Nanobody variants against a Flavobacteriales ABC transporter permease

A phenylalanine sat in a loop of our target, an ABC transporter permease from Flavobacteriales, with several side chains of a nanobody gathered around its ring. Let's look at that site through a ranked series of variants. Every structure and binding outcome here was computed, and none has been checked by experiment.

The target sequence was: MLINKENITSIIPQRAPFVMIDHLLAADETGFRTEFKIASDNLFLENTVLSESALIENIAQTCAAGFGYLNSLEEGGEPKLGFIGAVTQVQVEQAAKENDLIETSVQVLSTFDTIHLVEGTARSNGKVLLTCQMKIVLA

The starting nanobody was: EVQLVESGGGLVQPGRSLTLSCAASGFTPSGWQMGWYRQAPGKQRELVAAILEGLTYYADSVKGRFTISRDNAKNSIYLQMNSLRPEDTALYYCAAYPRFEEYSYWGQGTQVTVSS

Predicted structure:
Amino acid sequence: MLINKENITSIIPQRAPFVMIDHLLAADETGFRTEFKIASDNLFLENTVLSESALIENIAQTCAAGFGYLNSLEEGGEPKLGFIGAVTQVQVEQAAKENDLIETSVQVLSTFDTIHLVEGTARSNGKVLLTCQMKIVLA
Amino acid sequence: EVQLVESGGGLVQPGRSLTLSCAASGFTPSGWQMGWYRQAPGKQRELVAAILEGLTYYADSVKGRFTISRDNAKNSIYLQMNSLRPEDTALYYCAAYPRFEEYSYWGQGTQVTVSS
């Protein structure tokens, strides 16, 4: 475990009540892993079911945590403003529910200058919930 | 270079309404978490309302009376404050949190005073 729940906001800019990751488990130049427990008061729940946009947000915050962690390891590094340029190839396999543990992995597929292409996968109990690709621009 | 400028505060009577505005510059705020905080004298700063994409959050003390909204074309967020009460008196701050990196940006605040 690299960053626990109490410290996750030290490496991502999101704040309560919109934080969608609990723990950063692993991060290196090839990929990131997080986990997130869906609490009953999560804003993305509708009738105990987590929306697919919430899983995309979970993947986005996993990217923010991973890149934020790696940036924190660089002494004297300048802060970088970034954004998601595209979300593509969204494949929804099944829904997540209240109290599920979401295990998310991100693989960095390629990097061209300031643009990173990644693939994110959210799972629960070993079953894939959603996959997508993201183009992330870090200036 | 990133700046947030609040406006719209003032002195109003209880039961009246005010609209606060927060104009952002130096970035395009699409995808950023933004919110309104307030701090009354001698109190800790508290979150009043927040917005991320299409999702909104309100503190219990203002739910049903206040509405946060975003206008991406104007790079602005707003706080519509209805049925104002004396306990809403505070300095109101706009805050923005980028999609990446751990920085936050804050405005200077705009004073809202609710008094007879």

Numbering runs sequentially along each chain, without an antibody scheme. That phenylalanine was target F18, and it met the binder's CDR1 and CDR2, while CDR3 reached toward the target's helices and strands. Each variant was compared with the best design up to that point, which I'll call the parent sequence.

We begin in CDR3 with F100L. Binder F100 lay among target C63, A64, G82, F83, I84, I136 and L138, a largely nonpolar pocket. The variant's predicted affinity decreased. It could not be placed reliably on the target, perhaps because leucine, although hydrophobic, cannot fill the space the way a flat ring does.

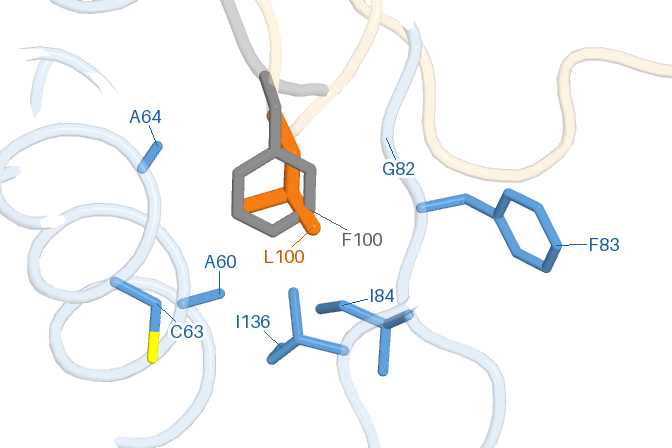
Binder F100L is shown with the old side chain in gray, the new one in orange, and target residues including A64, F83 and I136 in blue. Only one of the repeated predictions is pictured each time, with dashes for its possible hydrogen bonds; the text goes by what most predictions agree on, which may be fewer bonds.

The next variant paired Y57S in CDR2 with R99Q in CDR3. Binder Y57 rested on target P17, while binder R99 formed a salt bridge with target E57, made a backbone hydrogen bond to Q14 and touched I84. With both mutations, the binder likely ranked below the parent sequence. No dependable binding position emerged. Losing either the ring or the positive charge could have been responsible.

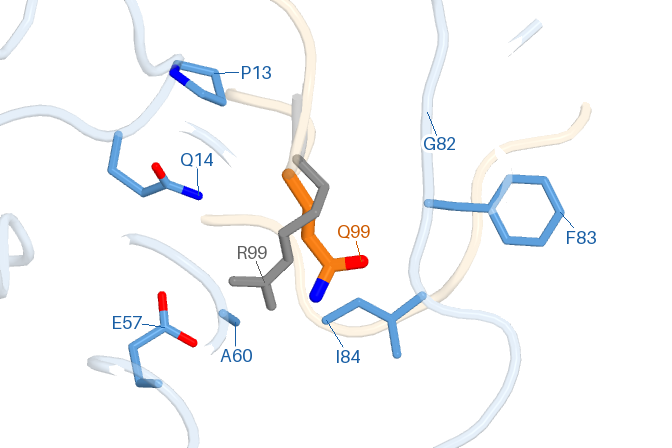
Binder R99Q is shown near target Q14, E57 and I84.

Then came L55F with F100W, enlarging both the CDR2 leucine that lay against target F18 and F44 and the ring in the pocket. This binder was predicted to grip the target worse. Its placement was uncertain, and crowding at either position was a possible cause.

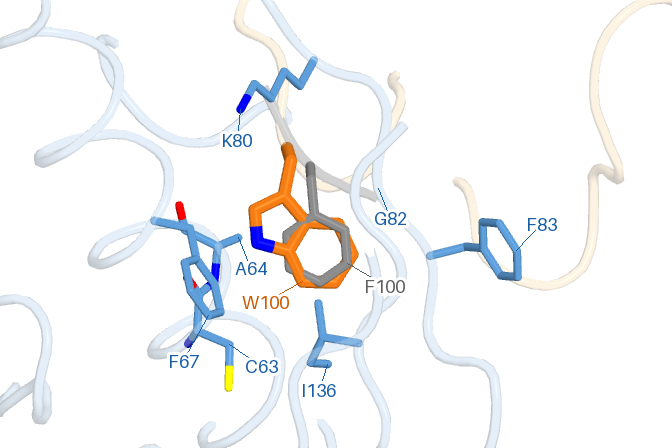
Binder F100W appears among target C63, A64, F67 and F83.

Another variant combined F100Y, which added a hydroxyl to the pocket ring, with E101I. Binder E101 had hydrogen-bonded to target N71 and leaned on K80. Computed affinity fell, and there was no trustworthy structure to inspect. A buried hydroxyl might have been costly, as might the lost hydrogen bond.

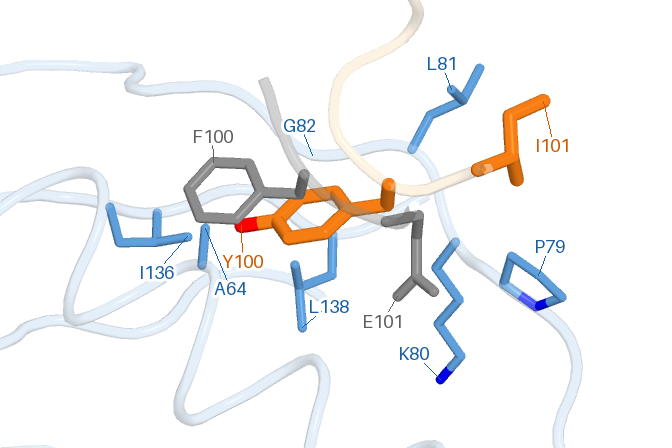
Binder F100Y and E101I are drawn with target A64, K80, G82 and L138.

Back in CDR2, L52V and L55F changed two leucines that both touched target F18, the second also reaching F44. The prediction put this variant below the parent sequence and left its contacts unresolved. Shrinking one side chain while enlarging the other may have spoiled the fit around F18.

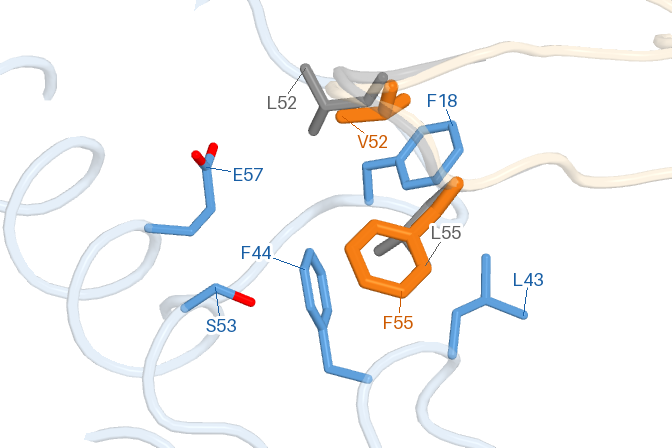
Binder L52V and L55F are laid onto the earlier design's pose beside target F18, L43 and F44.

R99Y, by itself, replaced the arginine that paired with target E57. The modelled grip weakened, and the nanobody found no convincing position. Tyrosine, like the glutamine earlier, lacks a positive charge, so the salt bridge plausibly mattered.

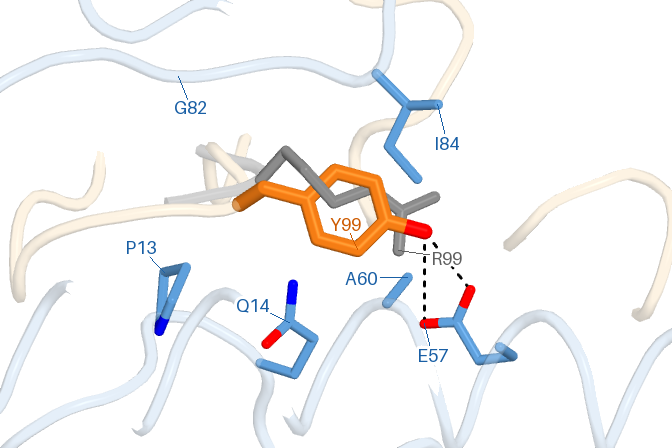
Binder R99Y is seen with target Q14, E57 and I84.

With F100N, a small amide replaced the ring that lay against target A64, F83 and their neighbours. Predicted affinity decreased. The new contacts could not be established, but a polar group would probably find little in that pocket to replace the water it gave up.

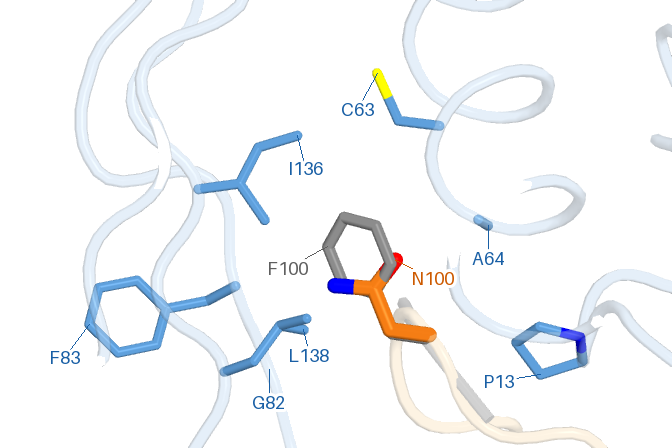
Binder F100N is overlaid on the earlier design's pose among target C63, A64, F83 and I136.

Now to CDR1 and Q33Y. Binder Q33 hydrogen-bonded to the backbone of target R15 and lay against R15 and F18. With this mutation, the binder likely ranked below the parent sequence. No reliable complex was obtained. Tyrosine may have been too bulky to reproduce glutamine's approach to the backbone.

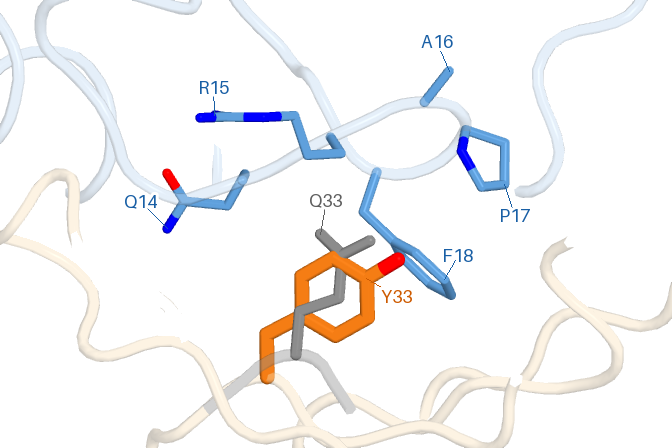
Binder Q33Y is shown beside target R15, P17 and F18.

F100K exchanged the ring in the nonpolar pocket for a flexible, charged chain. This binder was expected to hold the target less well, and its position was again unclear. Burying a charge without a partner is expensive, which may have compounded the loss of the ring. The starting design was still the parent sequence.

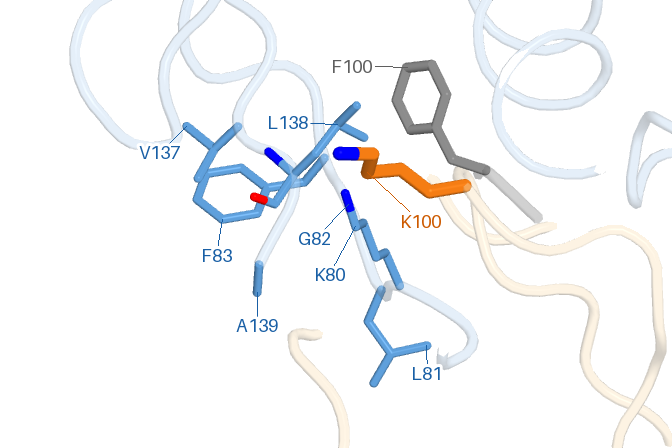
Binder F100K is laid onto the earlier design's pose near target G82, F83 and L138.

Further along CDR3, E102P replaced a glutamate that rested on target S10 and I11, in a helix. Predicted affinity increased greatly. Proline kept those contacts and added target I12, while binder E101 now also packed against target N71. A compact, nonpolar ring probably suited the isoleucines better than a carboxylate did, and it may have stiffened the loop. This variant became the parent sequence.

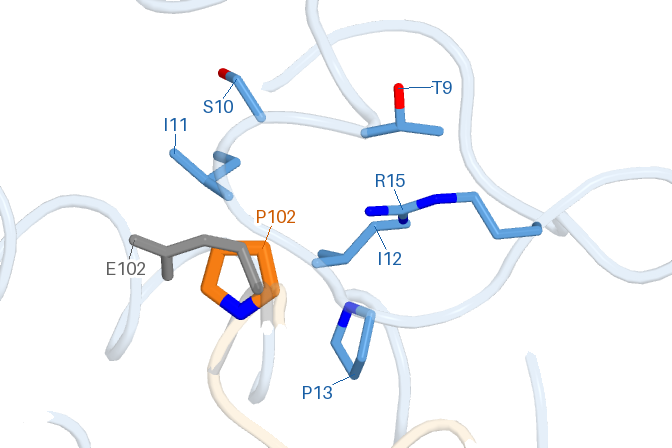
Binder E102P appears alongside target S10, I11 and I12.

On that background, L55V shortened the CDR2 leucine, which by now touched target L43 as well as F18 and F44. The binder likely ranked above the parent sequence, and the mutation was carried forward. Valine touched the same residues, and binder E101 actually lost its hydrogen bond and packing with target N71, so the contacts did not explain the gain.

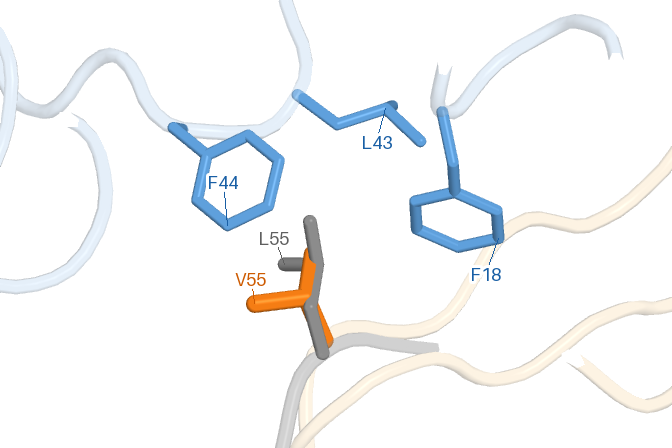
Binder L55V is drawn against target F18, L43 and F44.

Nearby, I51F enlarged a CDR2 residue that only grazed target F18. This binder was predicted to grip far worse, and it could not be positioned with any certainty. With so little direct contact to lose, the likelier explanation was that the larger ring disturbed the shape of CDR2.

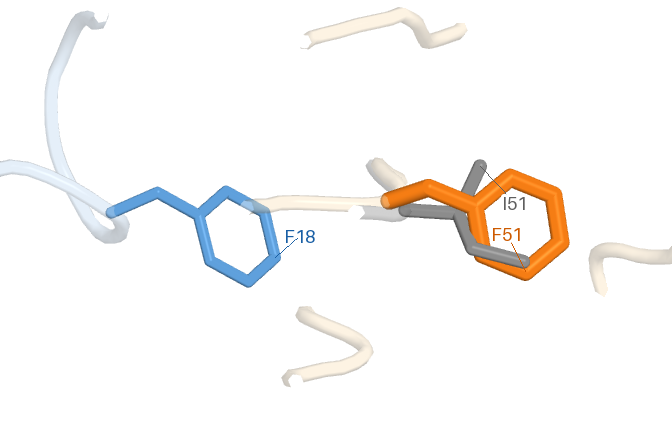
Binder I51F is overlaid on the earlier design's pose next to target F18.

V55I and P98W came together. Binder V55 sat against target F18, L43 and F44, while binder P98, in CDR3, lightly brushed target P13 and Q14. Computed affinity dropped sharply, with no credible arrangement of the complex. Trading a rigid proline for tryptophan could have reshaped CDR3, but the extra bulk at position 55 may also have contributed.

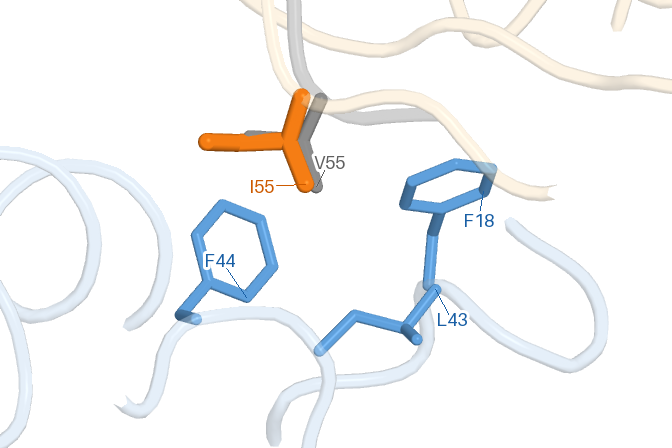
Binder V55I is shown with target F18, L43 and F44.

Another pair was P29V in CDR1 and Y103K in CDR3. Binder P29 had no consistent contact with the target, and binder Y103 lay on target P79. The prediction ranked this variant far above the parent sequence, which it replaced. V29 still made no lasting contact and K103 still touched P79, but binder F27 now met target L81. Removing the proline may have let CDR1 shift, although neither mutation can be credited alone.

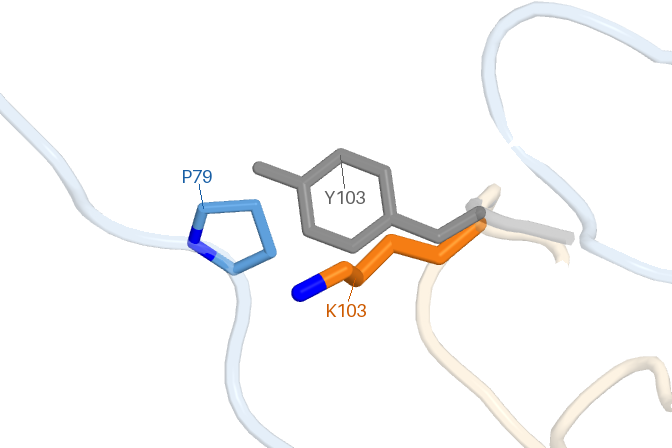
Binder Y103K is seen beside target P79.

L52V, this time by itself, shortened a leucine that touched target F18 and E57. The modelled grip was far worse, and no reliable placement was found. Valine, which branches close to the backbone, probably lacked the reach needed here, even though the same substitution had been favored at position 55.

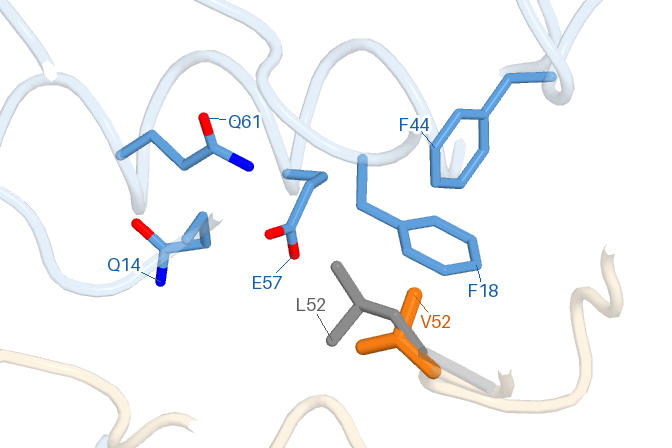
Binder L52V appears among target F18, F44, E57 and Q61.

The best design overall therefore carried P29V, L55V, E102P and Y103K. It ranked far above the start in predicted binding, and its interface was modelled with confidence.

Its sequence was: EVQLVESGGGLVQPGRSLTLSCAASGFTVSGWQMGWYRQAPGKQRELVAAILEGVTYYADSVKGRFTISRDNAKNSIYLQMNSLRPEDTALYYCAAYPRFEPKSYWGQGTQVTVSS

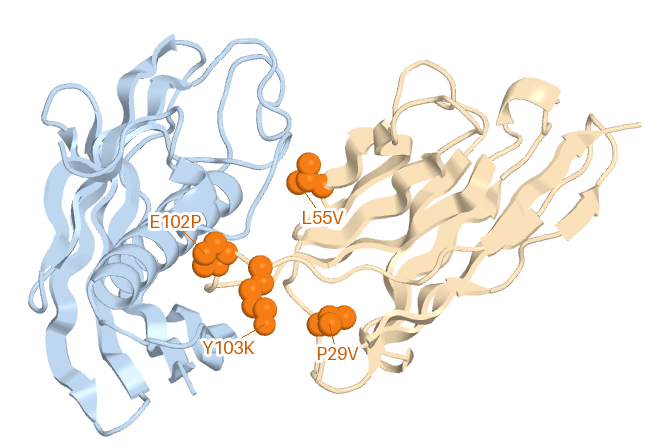
The whole final complex is shown with the target in pale blue, the binder in pale orange, and side chains that differ from the start as orange spheres.

So what did this target want from a binder? In CDR3, the predictions favored phenylalanine at 100 for the nonpolar pocket, arginine at 99 opposite target E57, and proline at 102 against target I11 and I12. Around target F18, they favored a hydrogen-bonding glutamine at binder position 33, the reach of leucine at 52 and a compact valine at 55. Binder V29 and K103 were favored as a pair.

The predictions argued against aliphatic, polar or charged replacements for binder F100, against aromatic rings at 33, 51 or 99, and against shortening 52. Larger rings at 55, 98 and 100 also fared poorly, but only alongside other mutations, so treat that warning as less certain.